Researcher: The target is the bacterial exodeoxyribonuclease 7 small subunit: MPFEKLLADLEAVVSRLERGDVALEVALAEFERGTALVSRGQAILDRAEERVNRLLATRSGGLREAPFELDADGEGGGGSGSSPEGAGR

The starting minibinder is: MIRLVKRLLRLLQRFLRAGVRMATEAGIGDSPRFQRSKRRVESAIRFFARLIEKLERIKRKLERQ

A model of the two together, with the target as the first chain:
């Protein structure tokens, strides 16, 4: 599941709960569905953090032979420019 | 990345708030089922907040190099 779709799905759940225009059983089911989306998002970001930690441990361990390729792949390519104007946001 | 995680965190806070409001209005705020889900969301909020702080620290270190 793409991260953007997860955000969109969770937004829809939140908006529906904020409106309160559904019966209680539907609202509770939507809340549980939202909780599952949250758990899925956490798992995605937890795995991403583990990959970063492994790469950092490799550099700290003195193994400089492995090229550093994650910084070009999934992170809007602007980050590889190293420009500080994006740093605050 | 950081902006997306911050958007997710704010969305989770709205989600939790809406869920608590729903549970309070329905009189189920103390039910074990709702409390279990609430704790899961609260734990995720703490995780995302820590992740944001970590990413901001890494970003600041890269700016100094």
């Amino acid at each position: 599941m793409p991260f953007e779709k997860l955000l969109a799905d969770l937004e829809a759940v939140v908006s529906r709960l904020e409106r309160g225009d559904v019966a209680l059983e539907v609202a509770l089911a939507e809340f549980e569905r939202g909780t599952a989306l949250v758990s899925r998002g956490q798992a995605i970001l937890d795995r991403a953090e583990e990959r970063v930690n492994r790469l950092l441990a490799t550099r700290s361990g003195g193994l400089r032979e492995a090229p550093f390729e994650l910084d070009a792949d999934g992170e809007g390519g602007g980050g590889s420019g190293s420009s500080p104007e994006g740093a605050g946001r | 990345m950081i902006r997306l995680v911050k958007r997710l965190l704010r969305l989770l806070q709205r989600f939790l708030r809406a869920g608590v409001r729903m549970a309070t209005e329905a009189g189920i705020g103390d039910s074990p089922r709702f409390q279990r889900s609430k704790r899961r969301v609260e734990s995720a909020i703490r995780f995302f907040a820590r992740l944001i702080e970590k990413l901001e620290r890494i970003k600041r270190k890269l700016e100094r190099q």

Modeller: Every structure and binding outcome here is a computed prediction, and none has been measured.

Researcher: The first variant carries L11F and R40T. On the binder's first helix, L11 touches target L10, E11 and V14, while R40 on the second helix meets target T35. What happens?

Modeller: Predicted binding is reduced, so the starting design remains the running best. T40 still reaches target T35, but F11 loses target V14. A rigid ring may fit there less well than leucine, though the threonine could also contribute.

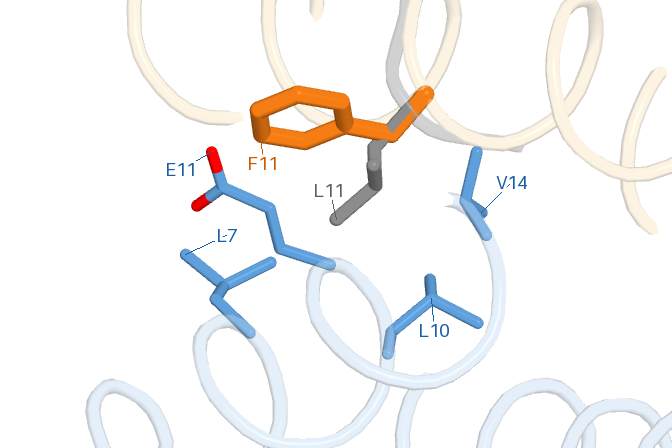
L11F beside target L7, L10, E11 and V14, with the old side chain gray, the new one orange and target residues blue. Only one of the repeated predictions is pictured each time, with dashes for its possible hydrogen bonds; the text follows the consensus of the predictions, so the two can differ.

Researcher: What about F15N with E63D? Binder F15 lies against target L10, V13, V14, L17, F31, G34, T35 and V38. Binder E63 has no steady contact.

Modeller: The modelled interface deteriorates sharply. N15 retains only target V14 and F31, and binder M22 loses target F31. Since D63 stays out of contact, the likely cause is a small polar amide leaving a broad hydrophobic patch poorly covered.

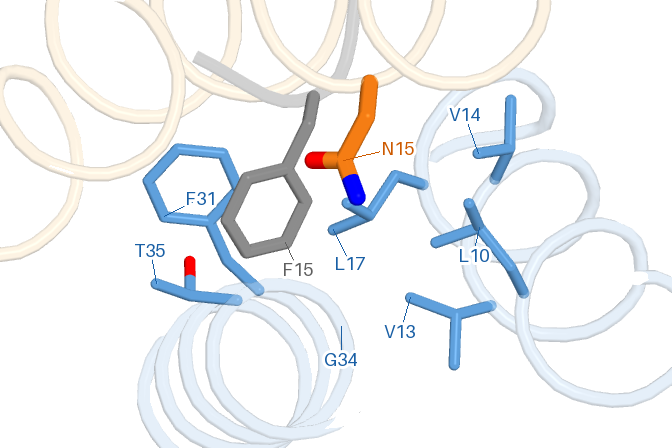
F15N with target L10, V13, V14, L17, F31, G34 and T35.

Researcher: Next are A18L and G19V in the first helix. Binder A18 rests on target L17, and binder G19 just grazes target F31.

Modeller: This is a far poorer predicted binder, and the complex cannot be placed with confidence. Small residues may be needed for the helix to lie close to the target, but there are no reliable new contacts to confirm that or to separate the mutations.

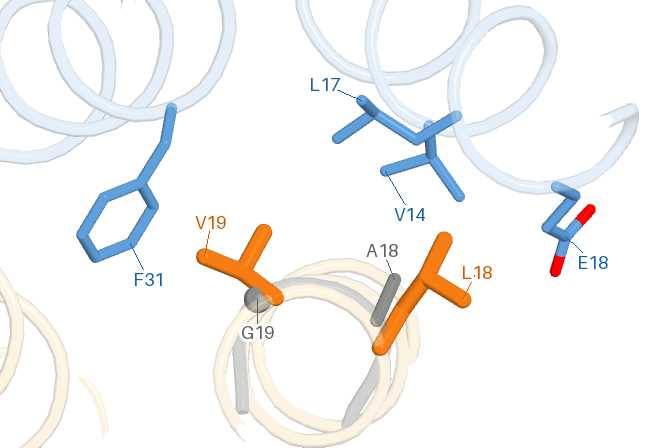
A18L and G19V with target V14, L17, E18 and F31.

Researcher: How do S37L and K61A fare? Both are in the binder's second helix, where S37 touches target F31 and K61 makes no lasting contact.

Modeller: The pair is predicted to be advantageous and becomes the running best. L37 keeps target F31 and adds E32 and T35, while A61 remains off the interface. Leucine plausibly buries more surface than serine, and both new residues favor a helix, so either may help.

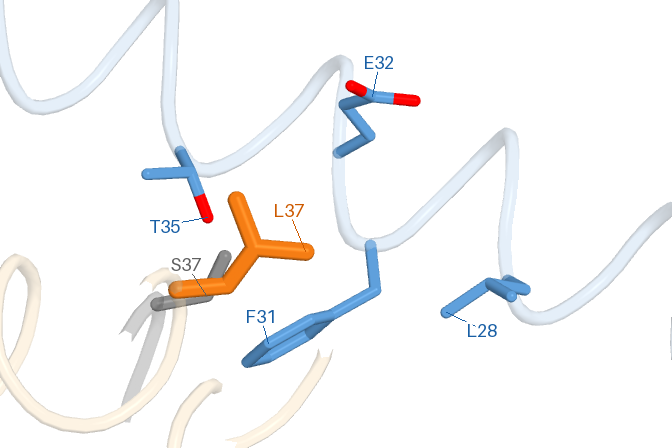
S37L with target L28, F31, E32 and T35.

Researcher: On that background come F15W and F34E. Binder F15 covers the hydrophobic patch, and binder F34 leans on target F31.

Modeller: They are computed to be strongly unfavorable. The binder shifts, W15 loses target T35 and V38, and E34 leaves target F31 and only brushes L24. A larger ring and a charge introduced beside nonpolar surface could each disturb the fit.

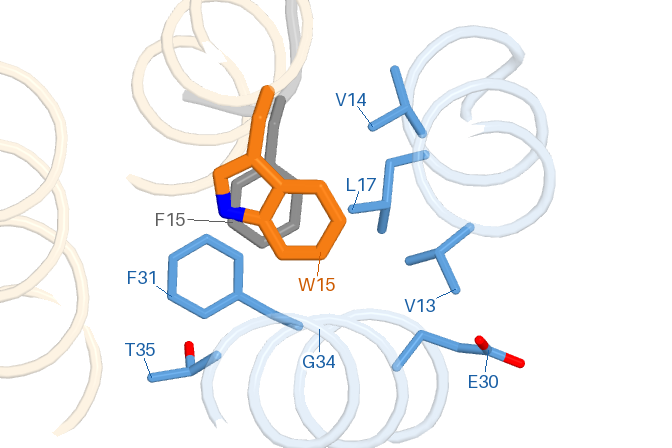
F15W with target V13, V14, L17, E30, F31, G34 and T35.

Researcher: And L11E with R33T? Binder L11 touches target L10, E11 and V14. Binder R33 lies against target L28 and forms a salt bridge with target E32.

Modeller: The combination is predicted to be damaging. The binder's new glutamate loses target L10 and V14 and sits near the target's own E11, while T33 gives up the salt bridge. Charge repulsion, lost packing and lost attraction are all plausible costs.

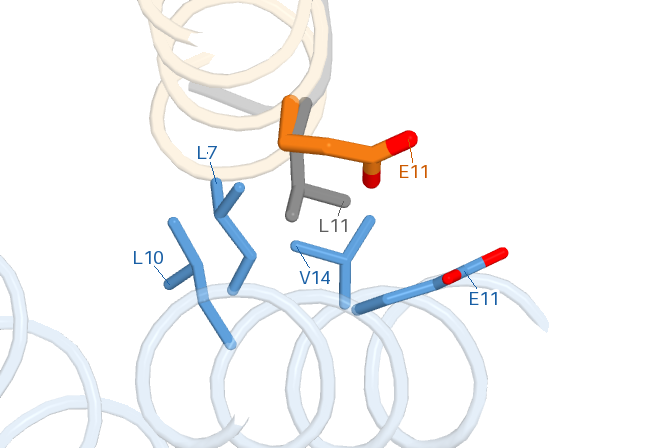
L11E with target L7, L10, E11 and V14.

Researcher: Consider R40Y and R50K. Binder R40 meets target T35, and binder R50 has no consistent partner.

Modeller: That makes a poorer predicted binder. Y40 trades target T35 for V38 and S39, and hydrogen bonds to target Q42 and the S39 backbone. K50 remains uninvolved, and binder L11 loses target V14. The contacts offer no clear explanation, but new hydrogen bonds evidently do not guarantee a gain.

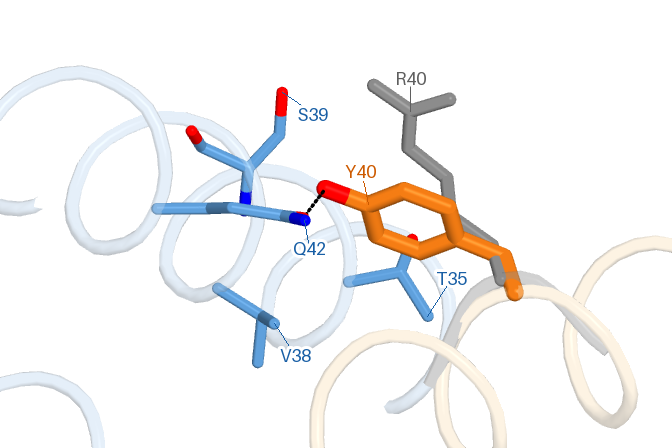
R40Y with target T35, V38, S39 and Q42.

Researcher: Further along the second helix are F48R and L51I. Binder F48 contacts target G41, Q42 and L45, and binder L51 contacts target L45 and E49.

Modeller: Predicted binding is greatly reduced. R48 hydrogen bonds to the backbone of target V38 but loses G41, I51 loses target E49, and binder F47 comes off target L45. Introducing a charge and changing leucine's branching probably disrupt the hydrophobic cluster around target L45, in unknown proportions.

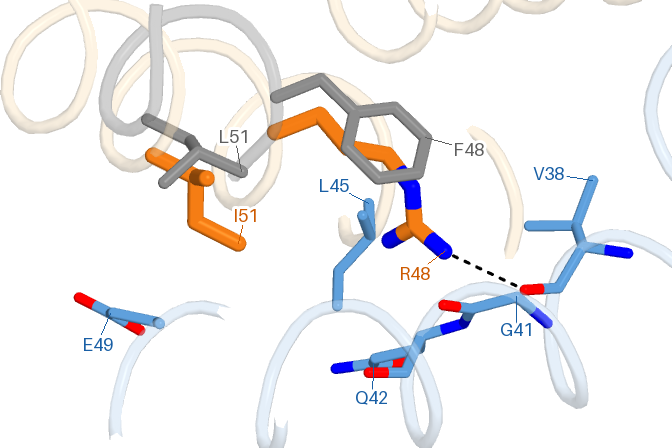
F48R and L51I with target V38, G41, Q42, L45 and E49.

Researcher: What of F15Y with F47L? Binder F15 sits on its hydrophobic patch, and binder F47 spans target Q42, L45 and D46.

Modeller: These are predicted to be severely damaging, and no trustworthy binding arrangement emerges. Tyrosine's hydroxyl may be hard to bury, and leucine may cover less than the ring it replaces, but both ideas are conjecture.

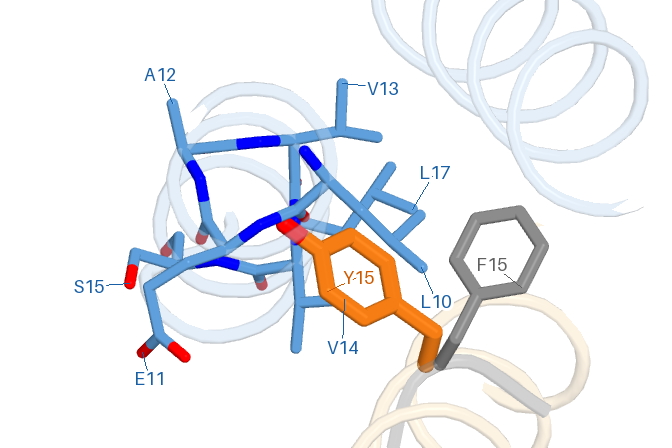
F15Y, with the variant laid onto the earlier design's pose, beside target L10, E11, A12, V13, V14, S15 and L17.

Researcher: Now L4Q and A26G, at opposite ends of the first helix. Binder L4 only skims target F3 and L7, and binder A26 touches target L24.

Modeller: The modelled interface improves, and both mutations join the running best. Q4 settles against target F3. G26 has little contact with target L24, but I28 in the binder's loop now reaches it. Glycine may ease the turn out of the helix, and glutamine may suit a partly exposed edge, though neither is tested alone.

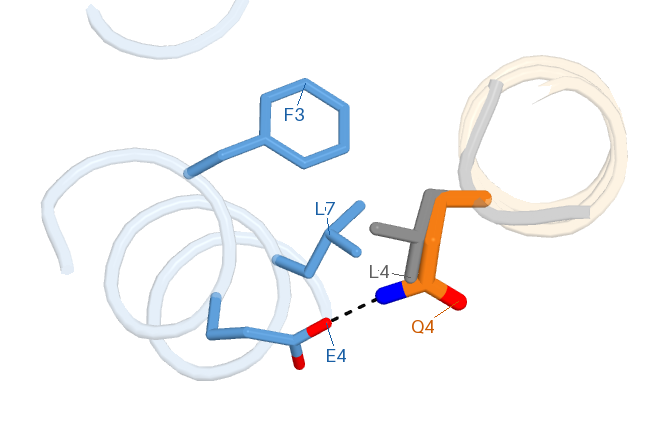
L4Q with target F3, E4 and L7.

Researcher: Then F15V and A44L. Binder F15 still covers the patch from target L10 to V38, while binder A44 lightly touches target V38 and Q42.

Modeller: This variant is computed to be much less favorable. L44 fits against target V38 and Q42, but V15 holds only target L10, V14 and F31, and binder R14 loses its salt bridge to target E11. Valine is hydrophobic but probably too small here, although leucine's added bulk could matter too.

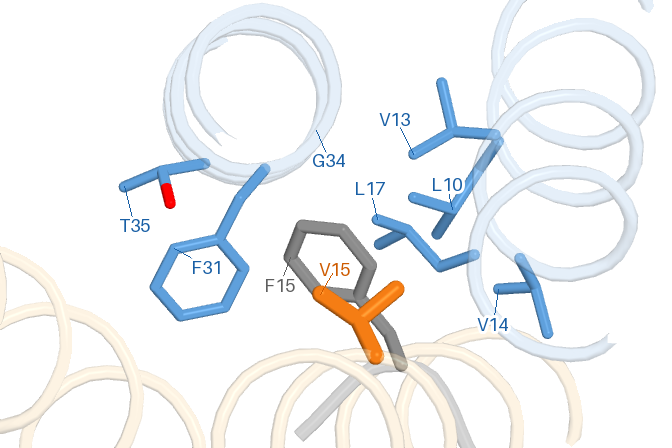
F15V with target L10, V13, V14, L17, F31, G34 and T35.

Researcher: What does L12F do alone? Binder L12, in the first helix, contacts target V38.

Modeller: Predicted binding is reduced, even though F12 keeps target V38 and adds L10. The extra contact does not explain the loss, but the ring may crowd the space between binder and target.

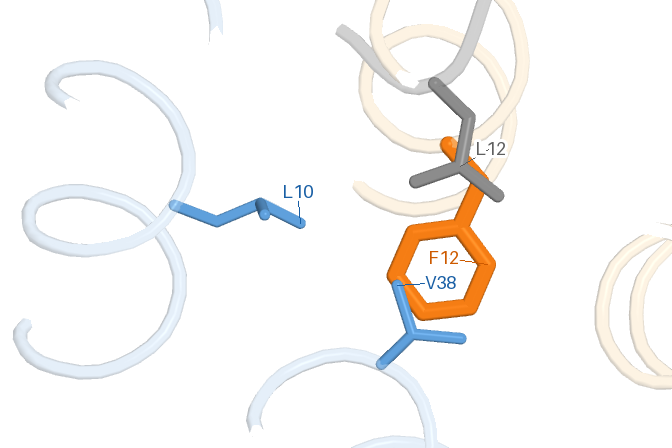
L12F with target L10 and V38.

Researcher: And V5M alone? Near the start of the binder, V5 touches target L45.

Modeller: It is predicted to be tolerated, with essentially no change, and the running best keeps valine. M5 meets the same target L45, so the longer nonpolar chain appears to add nothing useful.

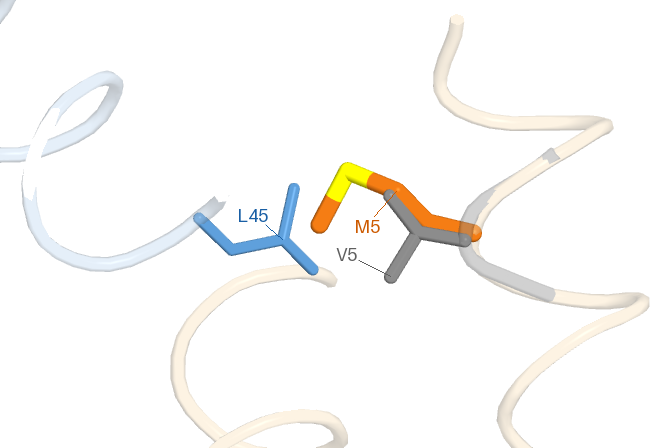
V5M with target L45.

Researcher: How about L12A, again replacing the binder leucine that contacts target V38?

Modeller: It gives a better predicted binder and enters the running best. A12 itself hardly reaches target L10 and V38, but binder L8 gains target G41 and binder F48 gains target V38. Together with the phenylalanine result, this suggests that less bulk at position 12 lets neighboring side chains settle closer.

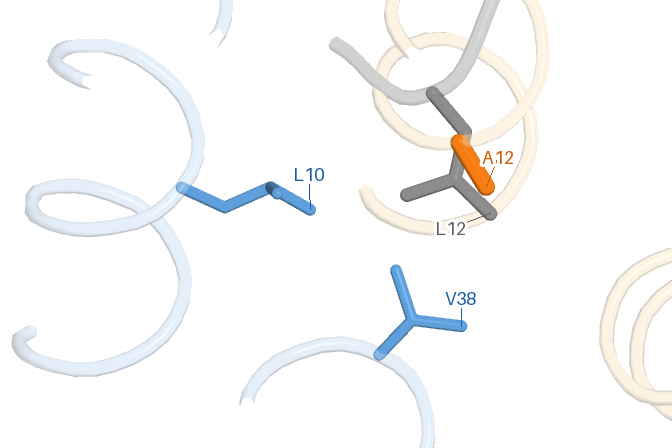
L12A with target L10 and V38.

Researcher: Next, F15W is paired with F34L. Binder F15 now touches target L10, V13, V14, L17, F31, G34 and T35, and binder F34 touches target F31.

Modeller: The modelled interface deteriorates badly. L34 keeps target F31, and W15 hydrogen bonds to that residue's backbone but loses target L10, V13 and L17. Tryptophan fares poorly whether position 34 is charged or nonpolar, which points to a mismatch in shape, although both variants also remove binder F34.

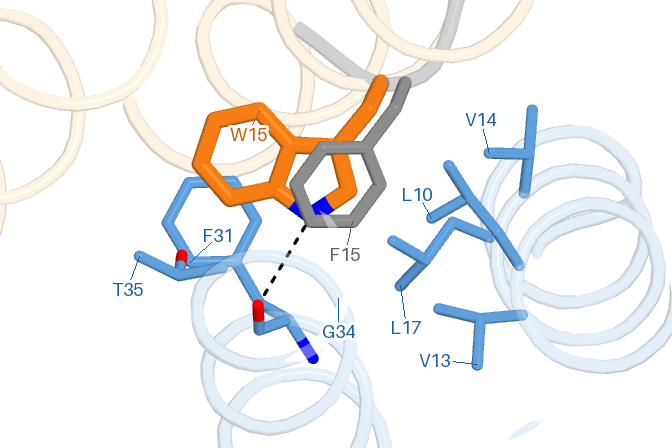
F15W with target L10, V13, V14, L17, F31, G34 and T35.

Researcher: What about A12G with F47Y? Binder A12 is in faint contact with target L10 and V38, and binder F47 lies across target Q42, L45 and D46.

Modeller: Predicted binding is about unchanged, so neither mutation is kept. G12 has no steady contact. Y47 preserves the ring's contacts and hydrogen bonds to target E49 and the backbones of L45 and D46. Those bonds may merely replace bonds to water, or glycine's poor helix propensity may cancel a gain.

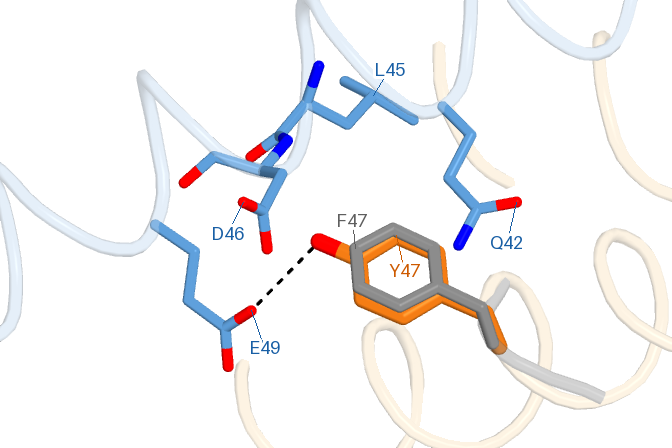
F47Y with target Q42, L45, D46 and E49.

Researcher: Which design comes out best overall?

Modeller: The one carrying L4Q, L12A, A26G, S37L and K61A. It is a far better predicted binder than the start, with a confidently modelled interface. Its sequence is: MIRQVKRLLRLAQRFLRAGVRMATEGGIGDSPRFQRLKRRVESAIRFFARLIEKLERIKRALERQ

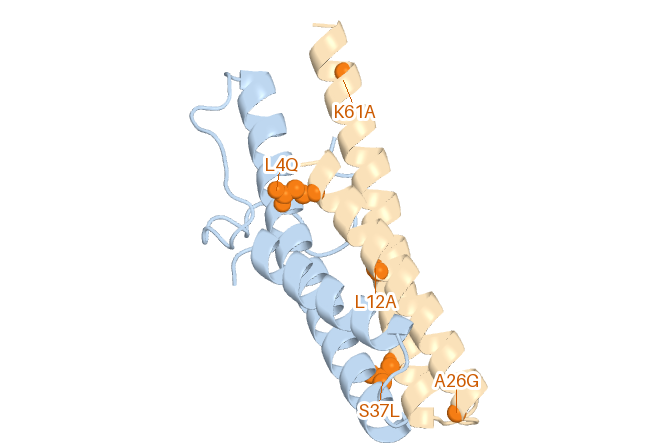
The whole final complex, with the target pale blue, the binder pale orange and side chains that differ from the start as orange spheres.

Researcher: What does this target want from a binder?

Modeller: The predictions favor well-fitted hydrophobic side chains at the center. Chief among them is binder F15, on the patch around target V14, L17 and F31. Every variant replacing it fares far worse, though each carries a second mutation. Binder M22, F34 and L37 surround target F31, binder F47, F48 and L51 gather around target L45, and leucine suits binder position 11. At the edges, binder R14, R33 and K54 form salt bridges with target E18, E32 and E49.

The predictions also favor alanine at binder position 12, the clearest lesson because it is tested alone. More tentatively, they support small residues at 18 and 19, glutamine at 4, glycine at 26 and arginine at 40. They argue against bulk at 12, an acidic residue facing target E11, charges in the hydrophobic clusters, and giving up nonpolar packing to gain a hydrogen bond.